# Design review: a minibinder for a DUF6314 protein

The target was the DUF6314 domain-containing protein from Pseudonocardia thermophila.

Target sequence: MLSMAAEVSHAARRAFAGLAGDWHLTRTFEPGIGTFTGTATFSPVADDVLHYREEGELQLTDGHRGQAWREYDYRLVGDEIHICFAGTANAGKLLHRLRPGDGATTDVHLCVADTYTGHYDLSALPDRFVVEMDVHGPKKAYSSRTVFTR

Starting minibinder, 69 residues: GKKPSKKLLEKIFKVFGGNLDAILNMFLILKPDTKDSLEKHKDVISSYFVDISSDKINDIINEYIKELE

Predicted starting complex, target first:
């Protein structure tokens, strides 16, 4: 019989393992901005680290199209998964902490005056998950919804 | 057509990686509209650089545009 802390830690490990591998993703940006379609990989680089890379094509509503990519490191830390920046000057810094024990998780990241609220629905791992990002600041406001499938 | 200076491209690459340069390049073929298009789509552009403030991204976009002129 597992304690509450052990049950939450097992949930984080299960979610972490369930993210590993290759994914197809679609992302829509609101209001009426555009879409991104591509692939993502979670590659094991350590027992407790998955390197995330997405790559694909932005298609904007005014007809512009182009390639885009971004990277993160997902780190298993106790009962949490820490999503950290990667591939930039801010590599290693924290974006969001996930607590998969509750099935869905939300966290907030503050970059200067911009607030990034991420909602992560991990309840359909390892087959599917959804990330919603709401961004608000003095000079920006948008949201995105990304559906990962395989 | 005109290109940004090597120093600006190195600054972009060092701070933002090649991703920002690739994203900005998709607007080069529409030079007459480049500033308006970059302004219109800066939220999507900034979504790929969550660790960098919108003011800093806007500053580099403006510097990029100025060097194309």
């Amino acid at each position: 019989m597992l304690s509450m802390a052990a049950e939450v830690s097992h949930a984080a490990r299960r979610a972490f393992a369930g993210l590993a591998g290759d994914w197809h993703l679609t992302r829509t940006f609101e209001p009426g901005i555009g879409t991104f379609t591509g692939t993502a990989t979670f590659s094991p680089v350590a027992d407790d680290v998955l390197h995330y890379r997405e790559e694909g094509e932005l298609q904007l509503t005014d007809g512009h199209r182009g390639q885009a990519w971004r990277e993160y490191d997902y780190r298993l830390v106790g009962d949490e998964i820490h999503i950290c920046f990667a591939g930039t000057a801010n590599a290693g810094k924290l974006l969001h902490r996930l607590r998969p024990g509750d099935g869905a998780t939300t966290d907030v990241h503050l970059c200067v005056a911009d607030t990034y609220t991420g909602h992560y629905d991990l309840s359909a791992l390892p087959d599917r998950f959804v990330v919603e990002m709401d961004v608000h600041g003095p000079k920006k406001a948008y949201s995105s919804r990304t559906v990962f499938t395989r | 057509g005109k290109k940004p200076s090597k120093k600006l491209l190195e600054k972009i690459f060092k701070v933002f990686g090649g991703n920002l340069d690739a994203i900005l390049n998709m607007f080069l073929i529409l030079k007459p509209d480049t500033k308006d298009s970059l302004e219109k789509h800066k939220d999507v552009i900034s979504s790929y650089f969550v660790d960098i403030s919108s003011d800093k991204i806007n500053d580099i976009i403006n510097e990029y545009i100025k060097e194309l002129e």

All structures and effects on binding described here were computed predictions, not measurements.

## Binder helices 2 to 4 and the target's strands

As far as binding the target goes, S54F in helix 4 was predicted to be neutral. Neither the starting design nor this variant could be placed reliably on the target, so the starting design remained the parent, the best design so far and the base for the next variant.

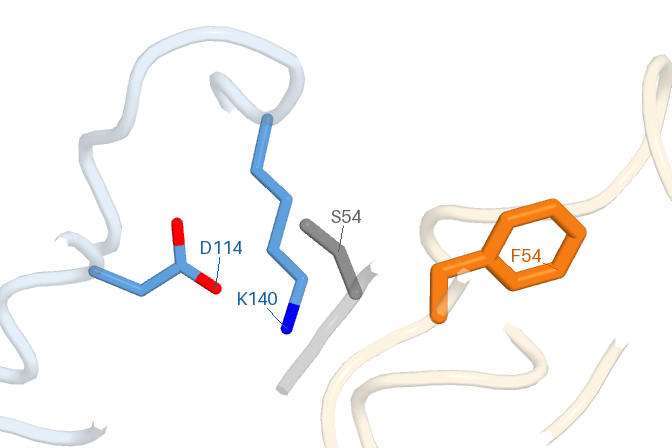
S54F beside target Asp114 and Lys140, with the old side chain in gray, the new one in orange and target residues in blue. The close-ups each come from a single predicted structure, whose polar contacts are dashed; a bond that most other predictions lack is treated as absent in the text.

For predicted binding, L24I/K31E was inconsequential. Reshaping a hydrophobic side chain in helix 2 and reversing a loop charge left the binding mode unresolved, and neither mutation was kept.

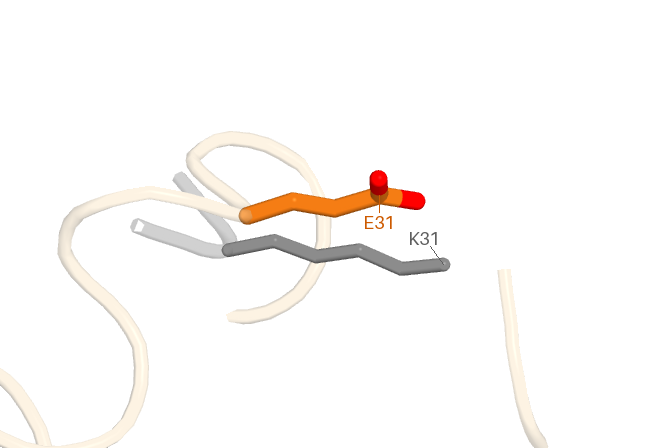
K31E, with no target residue near enough to be drawn.

Against the target, N19S/V44I made for an essentially unchanged binder in the predictions. With a shorter polar residue in a loop and an extra carbon in helix 3, the placement was still uncertain, and the parent stood.

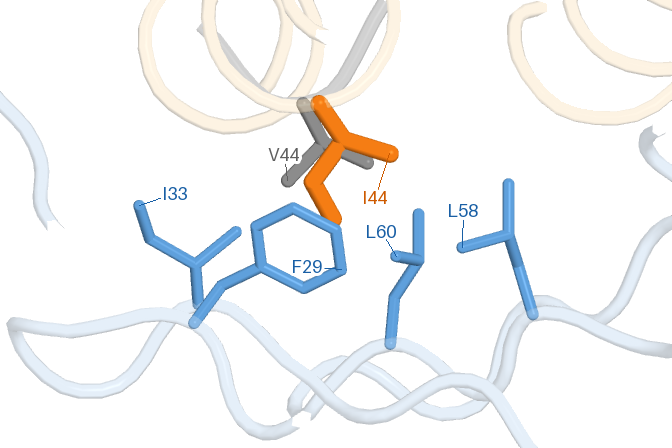
V44I among target Phe29, Ile33, Leu58 and Leu60.

Y48F in helix 3 was predicted to be highly beneficial, and this variant became the parent. The binder now docked in a defined way, with its Phe48 against target Phe36, Leu58, Ala68 and Arg70. The mutation removed only a hydroxyl, which suggests that this largely hydrophobic patch suited an aromatic ring but could not repay the cost of stripping water from a polar group.

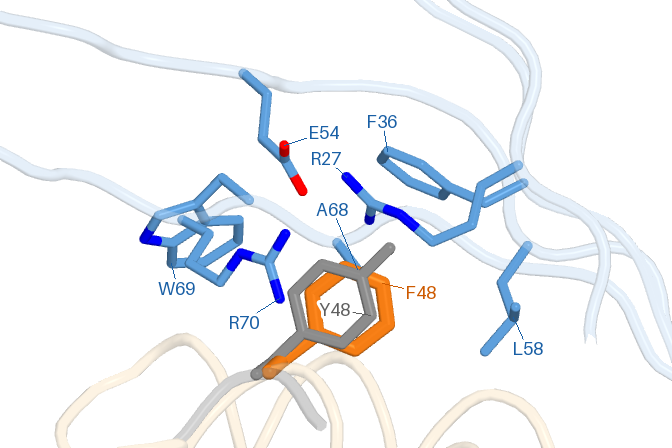
Y48F with nearby target residues, including Phe36, Leu58, Ala68 and Arg70.

## Helix 2 and the loop beside target His64

For computed binding, K31E alone was harmful in the new parent and was dropped. Neither side chain held a steady contact with the target. Elsewhere, target Asp62 switched hydrogen-bond partners from binder Ser37 to His41, and binder Ser54 lost its bond to the backbone of target Lys139. The effect appeared indirect, and the earlier, undocked parent may have masked it.

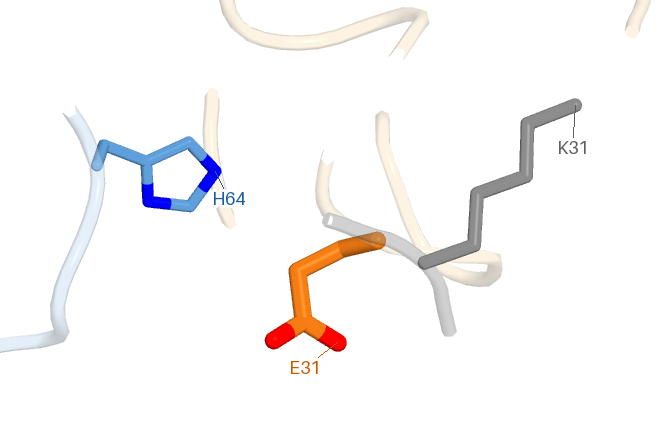
K31E near target His64.

F27Y in helix 2 made for a worse predicted binder and was not kept. Both rings lay against target Leu60 and His64, and the added hydroxyl found no hydrogen bond to the target. Binder Met26 and Leu30 lost their packing on target Leu58 and Gly63, respectively, so accommodating it may have disturbed the neighbouring fit.

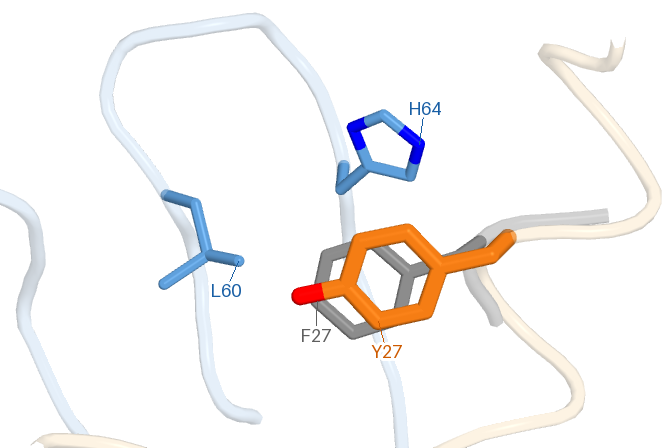
F27Y beside target Leu60 and His64.

As far as modelled binding goes, N25Q/D33R was detrimental, and the parent stood. Neither the helix 2 position nor the loop position engaged the target steadily, before or after. Binder Leu30 left target Gly63 and binder Ser54 lost its bond to target Lys139, but the contacts did not reveal which mutation was responsible.

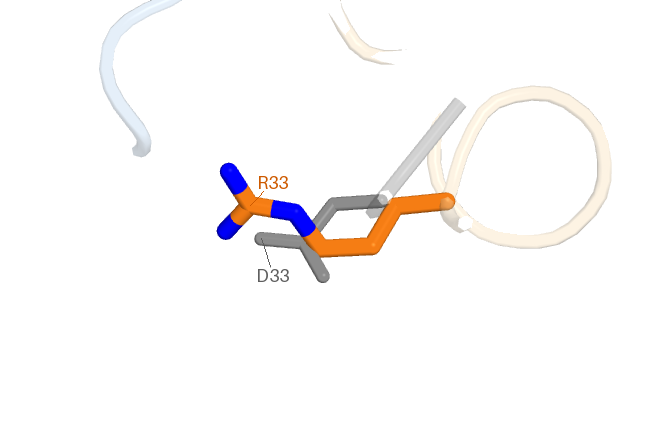
D33R, with no target residue within drawing distance.

## Around target Trp69, Arg70 and Tyr116

For binding to the target, F49L/S53T was predicted to be very harmful and was rejected. In the loop after helix 3, binder Phe49 had only grazed target Tyr116 and Lys140, and leucine lost even that. Binder position 53 kept its contact with target Val112, while binder Met26 came away from target Leu60 and His64. The phenylalanine may have supported the binder's own shape, but these contacts hardly explained so large a drop.

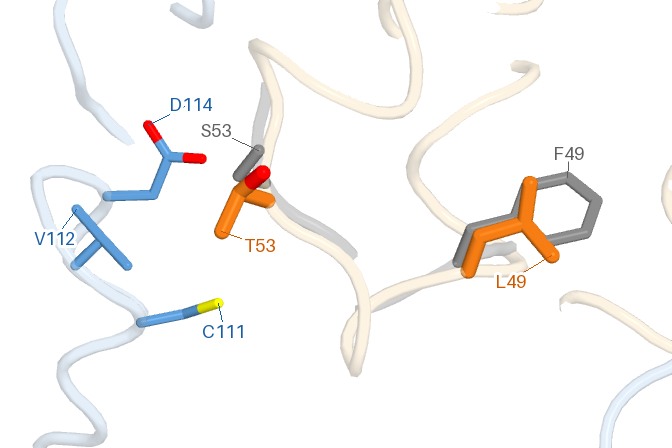
F49L/S53T with target Cys111, Val112 and Asp114.

A22K/N58Q made for a worse binder in the predictions and was discarded. In helix 2, the new Lys22 kept the packing on target Trp69 and added a hydrogen bond to its backbone, but binder Asn19 lost the same interactions. In helix 4, Gln58 only brushed target Lys139, where asparagine had packed. The new contacts thus came at the expense of existing ones.

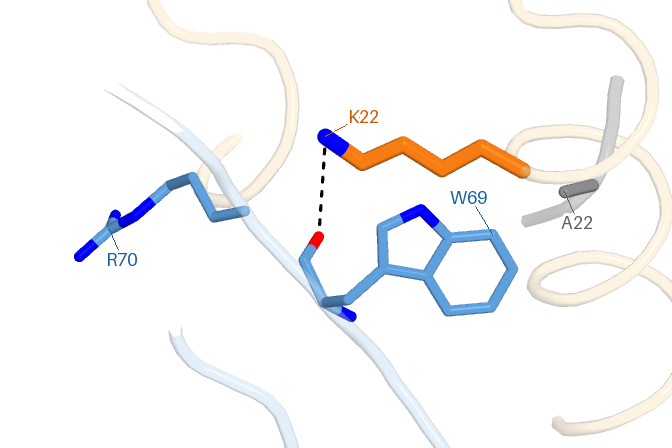
A22K near target Trp69 and Arg70, with the old binder superimposed on the new pose.

I23F/V44E was strongly detrimental to predicted binding and was not carried forward. The variant could no longer be docked with confidence. In the parent, binder Ile23 had rested on target Ala68, and Val44 of helix 3 on target Phe29, Ile33 and Leu58. Burying a carboxylate among those hydrophobic residues was a plausible cause, although the bulkier phenylalanine could also have contributed.

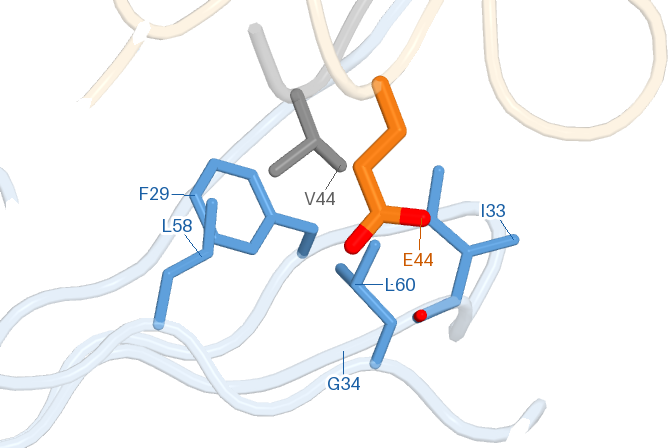
V44E near target Phe29, Ile33, Leu58 and Leu60, with the variant superimposed on the parent's pose.

For computed binding, M26K/S47D was very harmful, and the parent was retained. Asp47 in helix 3 looked attractive, gaining salt bridges to target Arg27 and Arg70 and a hydrogen bond to target Tyr142. However, binder Met26 had spread across target Leu58, Leu60, His64, Arg65 and Gly66, whereas lysine merely skimmed target Gln67. The lost packing, or the cost of desolvating the aspartate, presumably outweighed the new ion pairs.

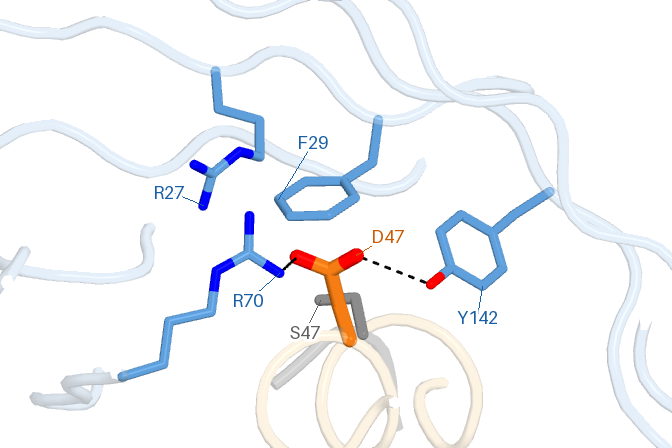
S47D with target Arg27, Phe29, Arg70 and Tyr142.

F48Y/V50I made for a far worse predicted binder and was dropped. Both positions kept their partners: target Phe36, Leu58, Ala68 and Arg70 for the ring, and target Phe85 and Tyr116 for binder loop residue 50. Given the effect of Y48F alone, the restored hydroxyl was the likelier cause, though a cost from the larger isoleucine could not be excluded.

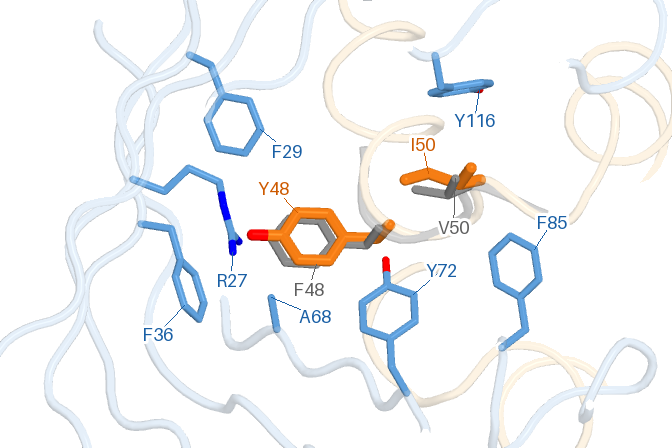
F48Y/V50I with target residues including Phe36, Ala68, Phe85 and Tyr116.

## The target's Asp62 loop, Trp69 strand and Lys140 region

As far as predicted binding goes, P32G/D33R was highly beneficial, and this variant became the parent. Neither original loop residue had held on to the target. Now binder Arg33 formed a salt bridge with target Asp62, hydrogen-bonded to the backbones of target Leu58 and His64, and lay along target Leu60, Asp62 and His64. Binder Gly32 just grazed that histidine. At target Trp69, contacts from binder Leu24 and Asn25 replaced those from Asn19 and Ala22.

Arg33 had made no steady contact in N25Q/D33R, which retained Pro32. Exchanging rigid proline for flexible glycine therefore may have let the loop settle against the target, although P32G was never tested alone.

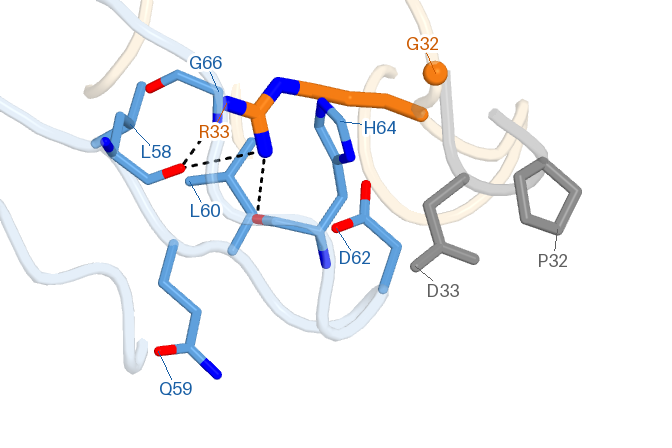
P32G/D33R near target Leu58, Leu60, Asp62 and His64, with the old binder superimposed on the new pose.

For modelled binding, H41R/S46R in helix 3 was very harmful and was rejected. Binder His41 had packed against target Leu60 and Thr61 and hydrogen-bonded to the latter, while binder Ser46 had bonded to target Lys140. Neither arginine found a lasting partner, and the binder shifted, losing contacts with target Trp69. Excess length, or positive charge near that lysine, could have been the cause.

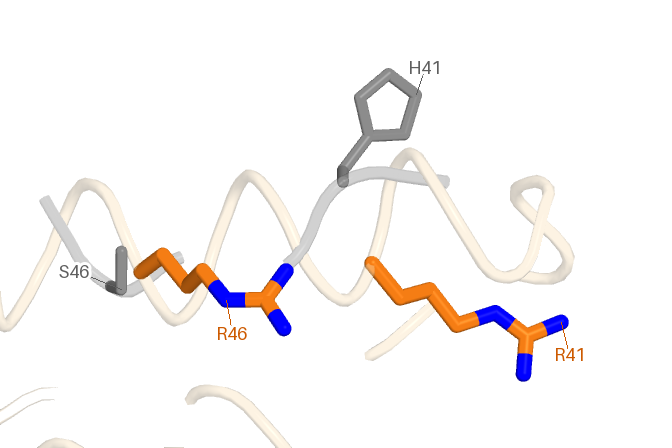
H41R/S46R, with the old binder superimposed on the new pose and no target residue near enough to be drawn.

Against the target, A22S/L28V in helix 2 made for a better predicted binder, which became the parent. Binder Val28 kept leucine's contact with target Trp69 and added target Gln67, while binder Ser22 lightly touched target Gly87 and Thr88. Binder Asn19 traded a bond to target Gly87 for packing on Thr88, and binder Asp21 gained a hydrogen bond to target Trp69 despite approaching the like-charged target Glu71. The helix seemed to seat better, but neither mutation could be credited separately.

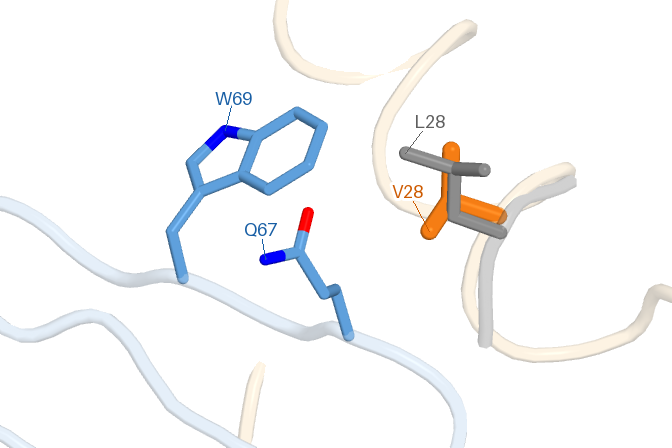
L28V beside target Gln67 and Trp69.

R33M/F48L was predicted to be strongly detrimental and was discarded. The binder adopted a different pose, in which its Met33 touched target Lys139 instead of the Asp62 loop. Binder Leu48 had no steady contact, where phenylalanine had met target Phe36, Leu58 and Ala68. With both sites changed, this variant alone could not assign the loss.

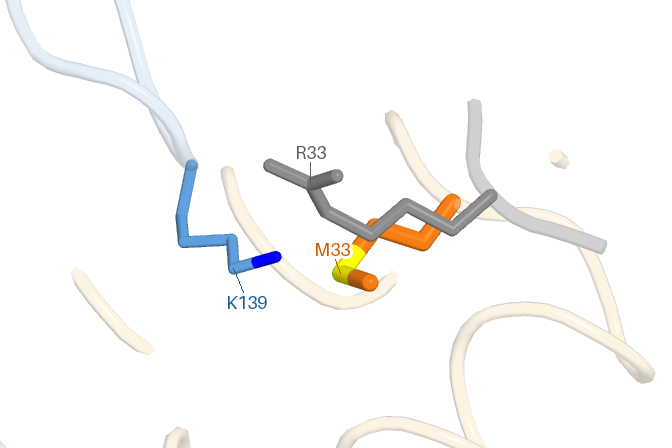
R33M near target Lys139, with the old binder superimposed on the new pose.

For predicted binding, G32T/S54K was very harmful, and the parent stood. Ser54 in helix 4 had hydrogen-bonded to target Asp114 through both backbone and side chain, and had sat against target Lys139 and Lys140. The variant docked differently, with neither new residue engaged. Lysine may have been too long and too positive for that site, or threonine may have restricted the loop. The neutral S54F result offered no reassurance, since its parent had no defined pose to lose.

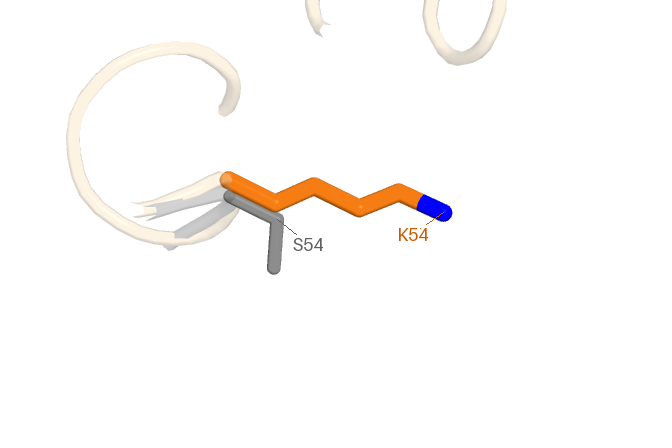
S54K, with the old binder superimposed on the new pose and no target residue within drawing distance.

R33M alone made for an essentially unchanged binder in the predictions, so the parent kept its arginine. Methionine retained only the packing on target His64, and binder Lys31 and Thr34 also lost their backbone hydrogen bonds to the target. Arginine's polar contacts were apparently worth little overall, perhaps because water competed for them. The result pointed to F48L as the main liability in R33M/F48L, and suggested that the P32G/D33R gain owed more to glycine or to removing aspartate than to arginine itself.

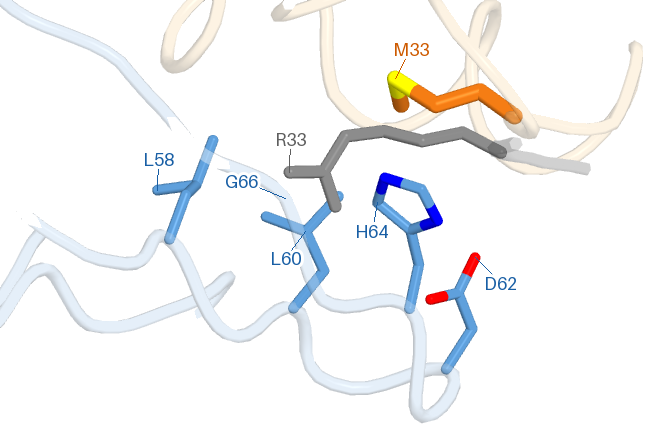
R33M with target Leu58, Leu60, Asp62, His64 and Gly66.

As far as computed binding goes, S37I/D43N in helix 3 was strongly detrimental and was not kept. Binder Ser37 had hydrogen-bonded to target Asp62; isoleucine, lacking a hydroxyl, met target His64 instead. Binder Asn43 preserved the contacts with target Ala141 and Tyr142 but lost target Lys140, possibly because it lacked aspartate's complementary charge. The pose shifted, rearranging the contacts at target Trp69, and either mutation could have been responsible.

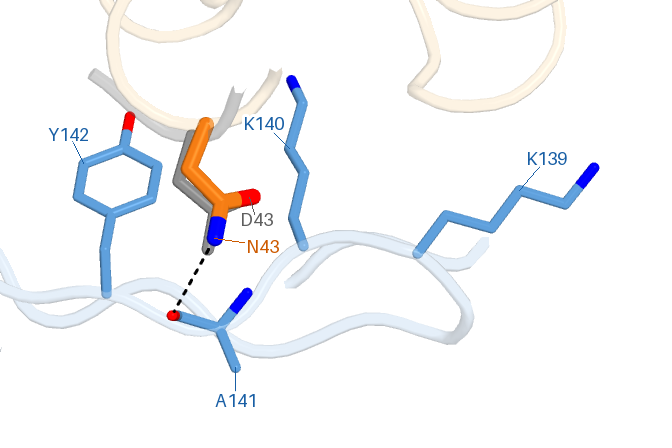
D43N beside target Lys139, Lys140, Ala141 and Tyr142.

## The interface as a whole

The best design was the A22S/L28V variant, carrying A22S/L28V/P32G/D33R/Y48F relative to the start. It was predicted to bind far better than the starting design, with a confidently modelled interface.

Final sequence: GKKPSKKLLEKIFKVFGGNLDSILNMFVILKGRTKDSLEKHKDVISSFFVDISSDKINDIINEYIKELE

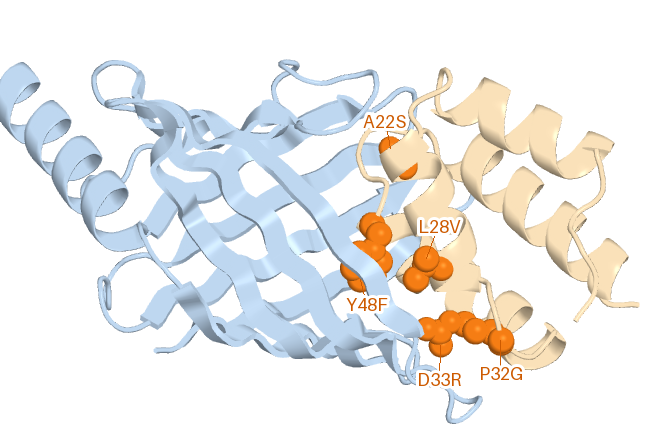
The final complex, with the target in pale blue, the binder in pale orange and side chains that differ from the start as orange spheres.

The predictions favored a hydrophobic centre on binder helix 3. The clearest preference was for phenylalanine at 48, against target Phe36, Leu58 and Ala68; tyrosine was far poorer, and leucine probably so. On either side, binder Val44 covered target Phe29, Leu58 and Leu60, and binder Val50 met target Phe85 and Tyr116.

Around that centre, the evidence came mostly from paired mutations. The predictions favored a flexible Gly32 in the binder loop, followed by either arginine or methionine, and Ser22 with Val28 on the helix facing target Trp69. They also favored keeping the binder's compact polar residues: Ser37 and His41 at the target's Asp62 loop, Asp43 and Ser46 beside target Lys140, and Ser54 at target Asp114.

They disfavored variants that put charges against the target's hydrophobic patches, placed long basic side chains near target Lys139 and Lys140, or gained salt bridges while giving up established packing.